Recognizing the N-terminal surface of a bacterial cytidine deaminase

A surface that mixes greasy and charged side chains poses a double problem: a binder has to cover the hydrocarbon without stranding polar groups that were better off in water. This site on a bacterial cytidine deaminase is such a surface, made of an N-terminal loop, the helix that follows it and a nearby strand. The binder is a helical miniprotein of 63 residues. All the structures and binding outcomes described here are computed, not measured.

The target sequence is MLINDKVLLQMANDARKNAYCPYSKFPVGAALLCSDGAVFTGVNVENAVNGLSICAERTAIFKAISEGHHDFVKLAVSCASDACRPCGACRQVIFEHAPEIEILMGNPDGSFVRTTIRDLLPEAFERPG

The starting binder is QSRAERLLRALVRAYRSGDEDEFDRLFDNNDDVSDAFYEMYKAAGARSLRETMEALARRLDRQ

Modelled complex:
């Protein structure tokens, strides 16, 4: 028994209202569903030093890990773009922690495009062996 | 009782009995059920399905 795709995307959409994005002015929200039914939300938190900015997906993942959750089944991402996509760095972090995860890429109208992290990051970096 | 309330009580029964197929069927096929679930999630400050279902059950039991 798990929260469905519609509700998970709504959680991501509502979370993005808390984004700190004064530089891009592009709020992003994420909602990470764990196998035990827990949900962790995240938003982008930007920094004047671009390398210190953190995306919504990483905020959600790192929050979940810091609270002892490691088994992630679905990630919803919401922003103003159609099929809201994780950036390349976020795709690598998602792959590291959940290589089989489904991703819901939200549309502004509340619908979504479903994909997997493997489809978004084919030939992802993995350490040998 | 309303259709939404009847379906929410059925959702709580499926949750309590561990009937995953019935829970998923109710939740996925009824927008009024999933909308009410999410309103309870927000109102209760819940962090999980379990916390939300417990809060929803308490509300319905008072009615």
């Amino acid at each position: 028994m798990l929260i469905n795709d519609k509700v998970l995307l709504q959680m991501a959409n509502d979370a993005r209202k808390n984004a700190y994005c004064p530089y891009s002015k592009f709020p992003v929200g994420a909602a990470l569903l764990c196998s035990d039914g827990a949900v962790f939300t995240g938003v982008n938190v930007e920094n004047a030093v671009n390398g210190l900015s953190i995306c919504a997906e990483r905020t959600a993942i790192f929050k979940a890990i810091s609270e002892g959750h490691h088994d992630f089944v679905k990630l919803a991402v919401s922003c103003a773009s159609d099929a809201c996509r994780p950036c390349g760095a976020c795709r690598q972090v998602i792959f590291e922690h959940a290589p089989e995860i489904e991703i819901l890429m939200g549309n502004p109208d509340g619908s979504f495009v479903r994909t997997t992290i493997r489809d978004l990051l084919p030939e992802a970096f993995e350490r040998p062996g | 009782q309303s259709r939404a309330e009847r379906l929410l009580r059925a959702l709580v029964r499926a949750y309590r009995s561990g009937d995953e197929d019935e829970f998923d069927r109710l939740f996925d096929n009824n927008d009024d059920v999933s909308d009410a679930f999410y309103e309870m999630y927000k109102a209760a400050g819940a962090r999980s399905l379990r916390e939300t279902m417990e809060a929803l059950a308490r509300r319905l039991d008072r009615q």

In the starting model, the binder's Tyr15, Glu20 and Phe23 gather around target Met1, while Phe27, Phe37, Tyr38 and Tyr41 cover the stretch from target Ile3 to Asp14. Binder Asp31 and Asp35 pair with target Lys6, and binder Arg47 pairs with target Glu67. Each round edits the template, meaning the best design so far, and is judged against it.

The first round combines Asp31Glu and Leu49Phe, which together are predicted to destabilize the complex greatly. In the template, Asp31 on the third helix forms a salt bridge with target Lys6. Leu49 on the fourth lies against target Leu2 and Ile3, its backbone hydrogen-bonded to that of Gly37. The variant has no reliable pose. A longer acid could misplace the charge, or a rigid ring could crowd the loop, but the two effects cannot be separated.

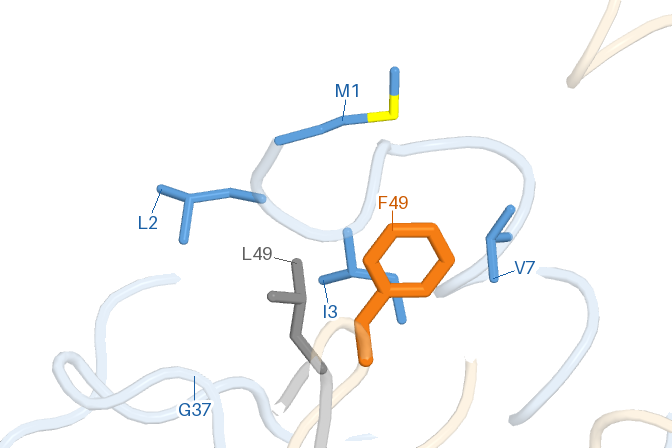
Leu49Phe near target Met1, Leu2, Ile3, Val7 and Gly37, with the old side chain in gray, the new one in orange and target residues in blue. These views use one predicted model apiece and draw its polar contacts as dashes; the text goes by what most predictions agree on, which may be fewer bonds.

Next comes Phe27Tyr, and the predicted destabilization is large. Phe27, on the second helix, rests against target Ile3, Asn4 and Val7 and makes a backbone hydrogen bond with Asn4. The tyrosine variant cannot be placed with confidence. Since only a hydroxyl is added, this spot may lack room for it or compensate poorly for the water it must shed.

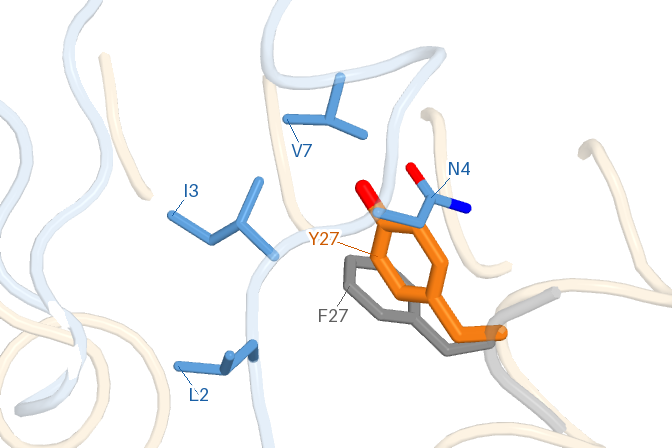
Phe27Tyr laid onto the template's pose, with target Leu2, Ile3, Asn4 and Val7.

Round three pairs Tyr15Val with Tyr38Phe and is predicted to destabilize the complex severely. Tyr15, on the first helix, covers target Met1. Tyr38, on the third, lies across target Val7, Gln10, Met11 and Asp14 and hydrogen-bonds to Asp14. Valine shortens the reach of one position and phenylalanine removes the hydroxyl of the other. With no dependable pose, neither loss can be singled out.

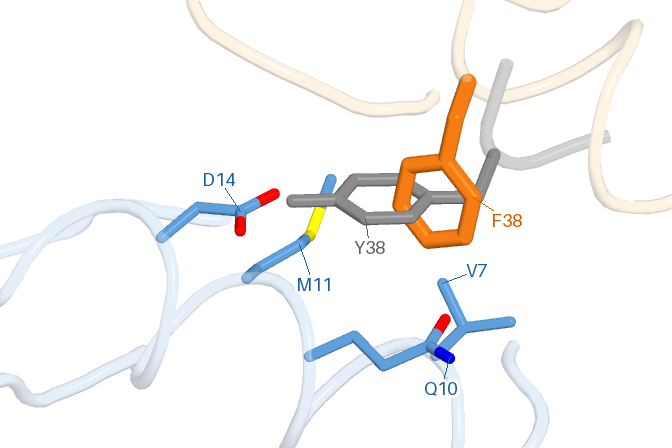
Tyr38Phe beside target Val7, Gln10, Met11 and Asp14.

Tyr38His alone is also predicted to be strongly destabilizing. Histidine keeps a ring and can form hydrogen bonds, but it is shorter and more polar than tyrosine. It may neither reach target Asp14 nor suit the hydrocarbon of Val7 and Met11, although the model is too uncertain to show its contacts.

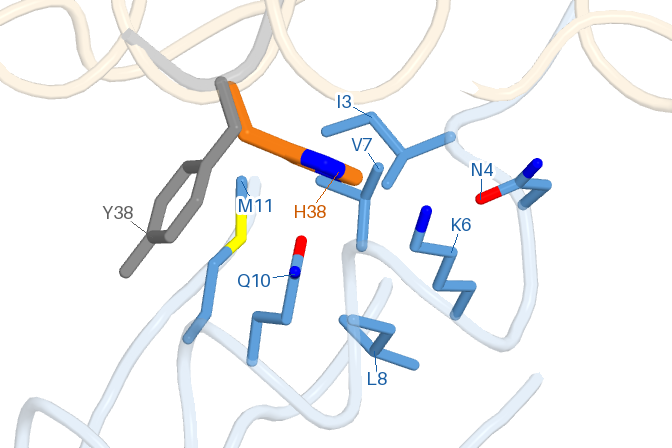
Tyr38His laid onto the template's pose, with target residues including Val7, Gln10 and Met11.

With Phe27Leu, the prediction is a less stable complex. Leucine remains hydrophobic but gives up the flat face that phenylalanine presents to target Ile3, Asn4 and Val7. No trustworthy pose emerges, so the suggestion that shape matters here as well as greasiness is an inference.

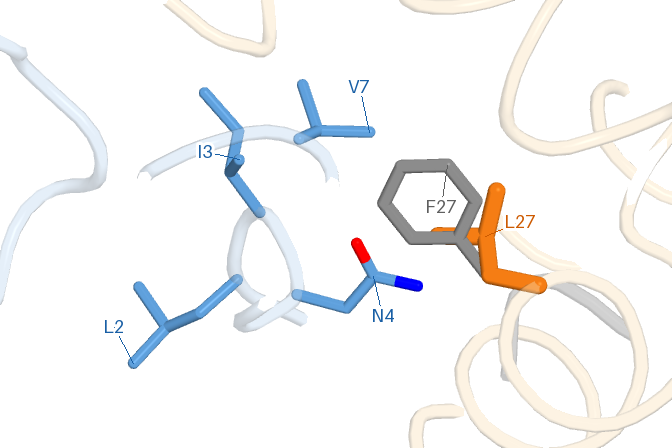
Phe27Leu laid onto the template's pose, near target Leu2, Ile3, Asn4 and Val7.

Phe27Thr, in round six, is predicted to destabilize the complex heavily. Threonine is much smaller, partly polar and a poor helix former, and it would probably leave target Ile3 and Val7 less well covered. Its placement is unresolved, but both hydroxyl-bearing replacements have now fared worse than leucine.

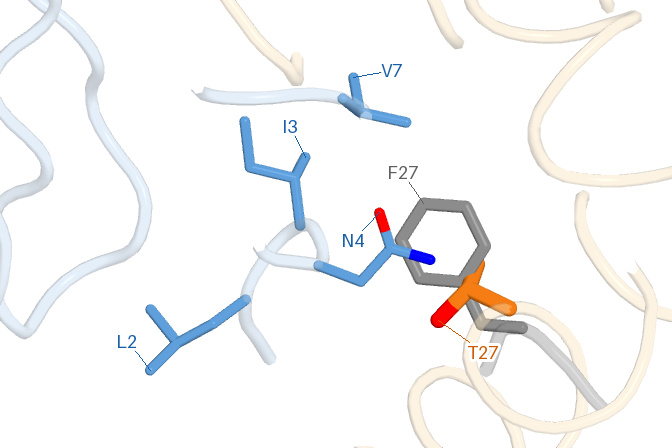
Phe27Thr with target Leu2, Ile3, Asn4 and Val7.

The edit Asp31Ser brings a large predicted loss of stability. Serine has no charge with which to maintain the salt bridge to target Lys6, and the variant finds no convincing pose. That ion pair may be important, though aspartate could also be supporting the binder's own helix.

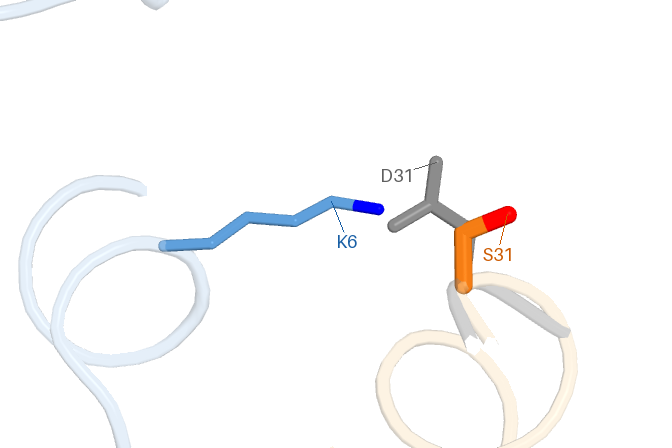
Asp31Ser laid onto the template's pose, opposite target Lys6.

Round eight makes Ser34Val, which is predicted to stabilize the complex. Serine, on the third helix, only grazes target Asn4, Lys6 and Val7, whereas valine settles against Lys6 and Val7. Its methyl groups probably fill an underused space, since the stem of a lysine offers hydrocarbon too.

The surrounding contacts shift as well. Binder Asp24 gains a hydrogen bond to target Asn4, Asp28 gains a backbone hydrogen bond with Lys6, and Leu49 reaches Met1. Binder Asp35 loses its salt bridge to Lys6, while Phe37 and Tyr38 draw away from Ile3 and Val7, respectively. Val34 enters the template.

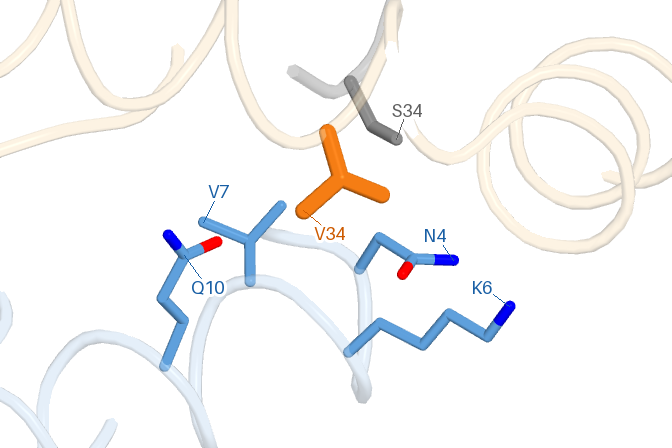
Ser34Val among target Asn4, Lys6, Val7 and Gln10.

Ser48Thr and Leu49Gly follow, and the pair is predicted to make the complex more stable. Threonine, in the loop before the fourth helix, presses against target Gly37, which serine only brushed. Glycine gives up leucine's packing on target Met1, Leu2 and Ile3. Meanwhile binder Tyr15 and Phe23 move from Met1 to Leu2, and Phe37 regains Ile3. Removing bulk may let the target's N-terminus settle differently, but neither edit is tested alone. Both are carried forward.

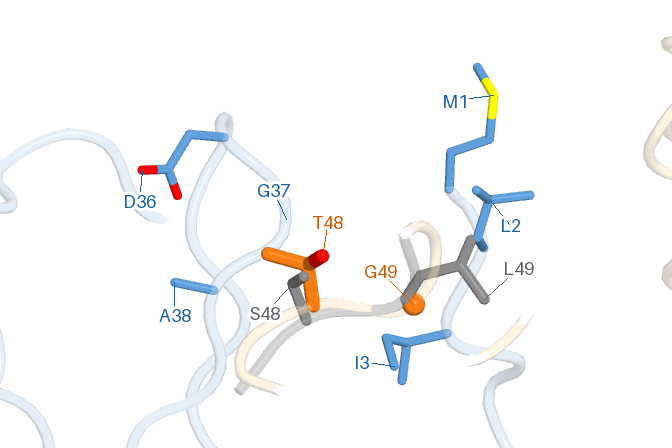
Leu49Gly and Ser48Thr, with target Met1, Leu2, Ile3, Asp36, Gly37 and Ala38.

In round ten, Tyr38Val is predicted to stabilize the complex. Of tyrosine's contacts with target Gln10, Met11 and Asp14, valine keeps only Gln10, so the hydrogen bond to Asp14 proves dispensable in this template. Binder Val34 now also reaches Gln10, Tyr41 hydrogen-bonds to the backbone of target Val39, and Glu39 comes close to the like-charged target Asp14. A compact nonpolar group may let the helices seat better than a ring does, although the earlier ring swaps were made on a different template. Val38 is retained.

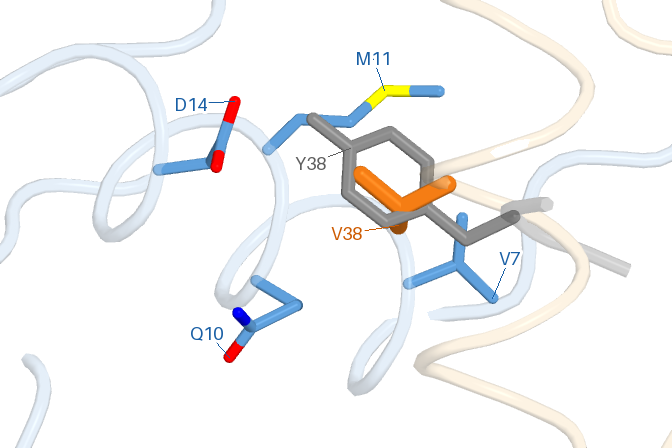
Tyr38Val facing target Val7, Gln10, Met11 and Asp14.

Phe27Tyr is then tried on this template and is predicted to destabilize the complex sharply. Tyrosine keeps phenylalanine's packing on target Asn4 and Val7, touches Leu2, hydrogen-bonds to the Leu2 backbone and makes a backbone hydrogen bond with Lys6. Binder Val38 reaches target Asp14, but Asp24 loses its bond to Asn4. The added contacts do not explain the result; possibly burying the hydroxyl costs more than its bond returns.

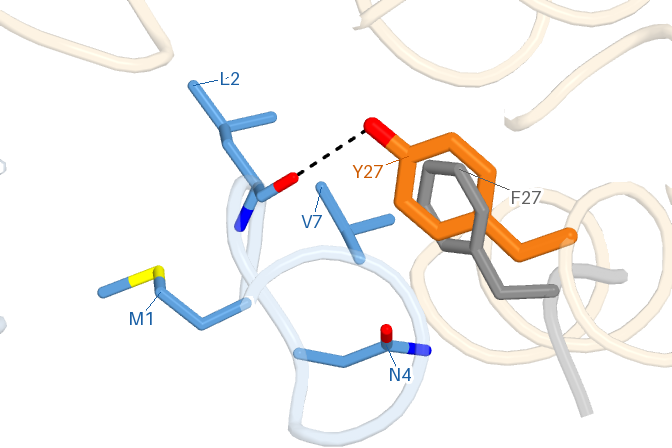
Phe27Tyr against target Met1, Leu2, Asn4 and Val7.

For Asp24Ser, the model predicts a major destabilization. Aspartate, on the second helix, hydrogen-bonds to target Asn4, while the shorter, neutral serine scarcely reaches it. Binder Val38 again picks up target Asp14. The missing bond is a possible cause, but so is the removal of a charge from the binder's surface.

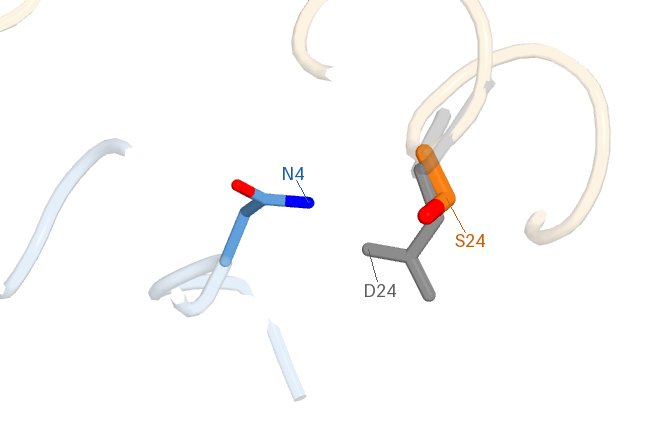
Asp24Ser next to target Asn4.

Asp35Gln is predicted to leave the stability of the complex essentially unchanged. Aspartate, on the third helix, hardly meets target Gln10, and the longer glutamine forms a hydrogen bond with it. An exposed bond like this may merely replace bonds to water. The template keeps Asp35.

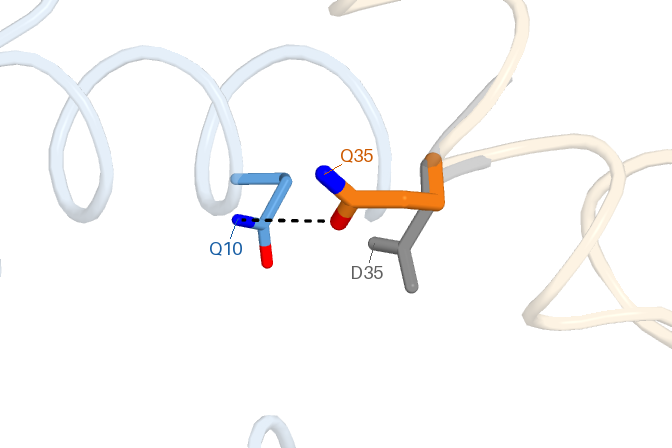
Asp35Gln beside target Gln10.

Round fourteen joins Phe27Tyr to Asp28Asn, and the complex is predicted to be far less stable. Asparagine preserves aspartate's hydrogen bonds with target Asn4 and Lys6. Tyrosine still covers Asn4 and Val7 and again bonds to the Leu2 backbone, as binder Asp24 releases Asn4 and Val38 gains Asp14. Because tyrosine alone is already so unfavorable, little can be concluded about Asn28.

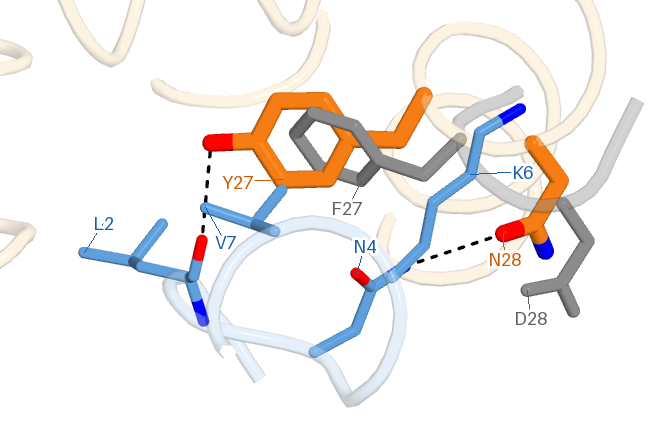
Phe27Tyr and Asp28Asn, with target Leu2, Asn4, Lys6 and Val7.

Val38His together with Gly45Gln is predicted to destabilize the complex greatly. Val38 lies against target Gln10, whereas Gly45 sits in a binder loop with no lasting target contact. The variant yields no credible pose. Histidine was unfavorable here before, but replacing a loop glycine can also strain the backbone, so either edit could be responsible.

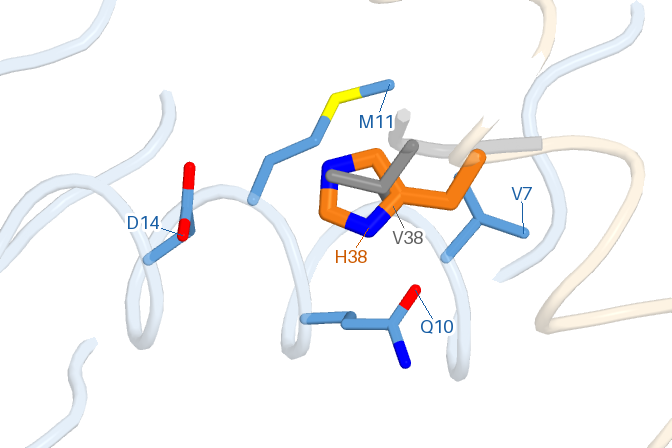
Val38His near target Val7, Gln10, Met11 and Asp14.

The edits Phe23Ile and Tyr41His are jointly predicted to stabilize the complex. Isoleucine, on the second helix, keeps only a faint contact with target Leu2, against which phenylalanine packed. Histidine, on the third, stays on target Met11 but loses tyrosine's bond to the Val39 backbone. Binder Val38 gains target Asp14, while Phe37 leaves Ile3 and Asp24 leaves Asn4, so that last bond is not indispensable. These changes, mostly losses, do not account for the gain, and neither edit can be credited alone. Both join the template.

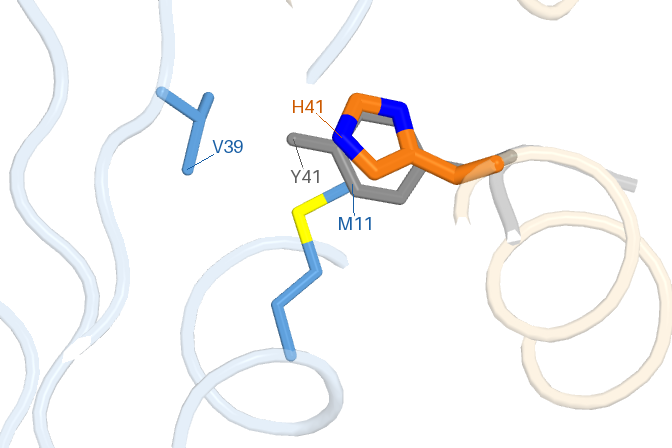
Tyr41His with target Met11 and Val39.

This design is the best overall. It carries Phe23Ile, Ser34Val, Tyr38Val, Tyr41His, Ser48Thr and Leu49Gly, has a confidently modelled interface, and is predicted to form a much more stable complex than the starting binder.

Its sequence is QSRAERLLRALVRAYRSGDEDEIDRLFDNNDDVVDAFVEMHKAAGARTGRETMEALARRLDRQ

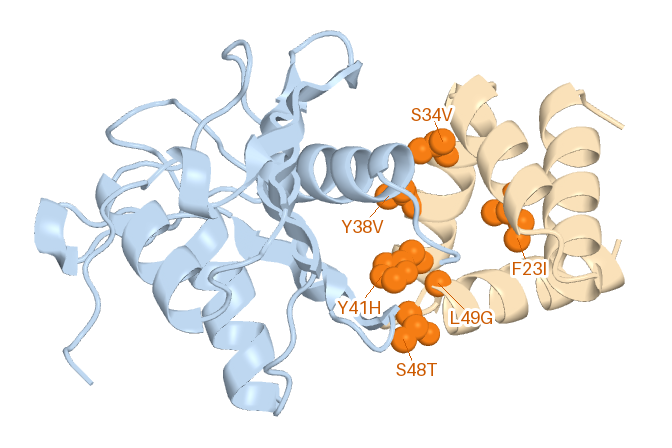
The whole final complex, with the target in pale blue, the binder in pale orange and the side chains that differ from the start as orange spheres.

For this target, the predictions favor a closely fitted nonpolar center. Binder Phe27 covers target Asn4 and Val7, Phe37 also meets Val7, and compact valines at binder positions 34 and 38 follow the target helix from Lys6 to Asp14. On either side, binder Tyr15 lies on target Leu2 and His41 on Met11, while Thr48, accepted together with Gly49, rests on target Gly37 and Ala38.

Around this center they favor complementary polar groups: aspartate at binder position 31 opposite target Lys6, and aspartate rather than serine at position 24, near target Asn4. The final model also shows binder Asp28 bonded to target Asn4, Lys42 paired with Asp14, and Arg47 paired with Glu67 while bonding to the Val39 backbone, though none of these is tested in isolation.

The predictions argue against tyrosine, threonine or leucine at binder position 27, histidine at 38, and exchanging the aspartate at 24 or 31 for serine. An extra hydrogen bond is no assurance of predicted stability here, and the gains that can be traced to a single edit come from placing a small hydrophobic side chain against the target helix.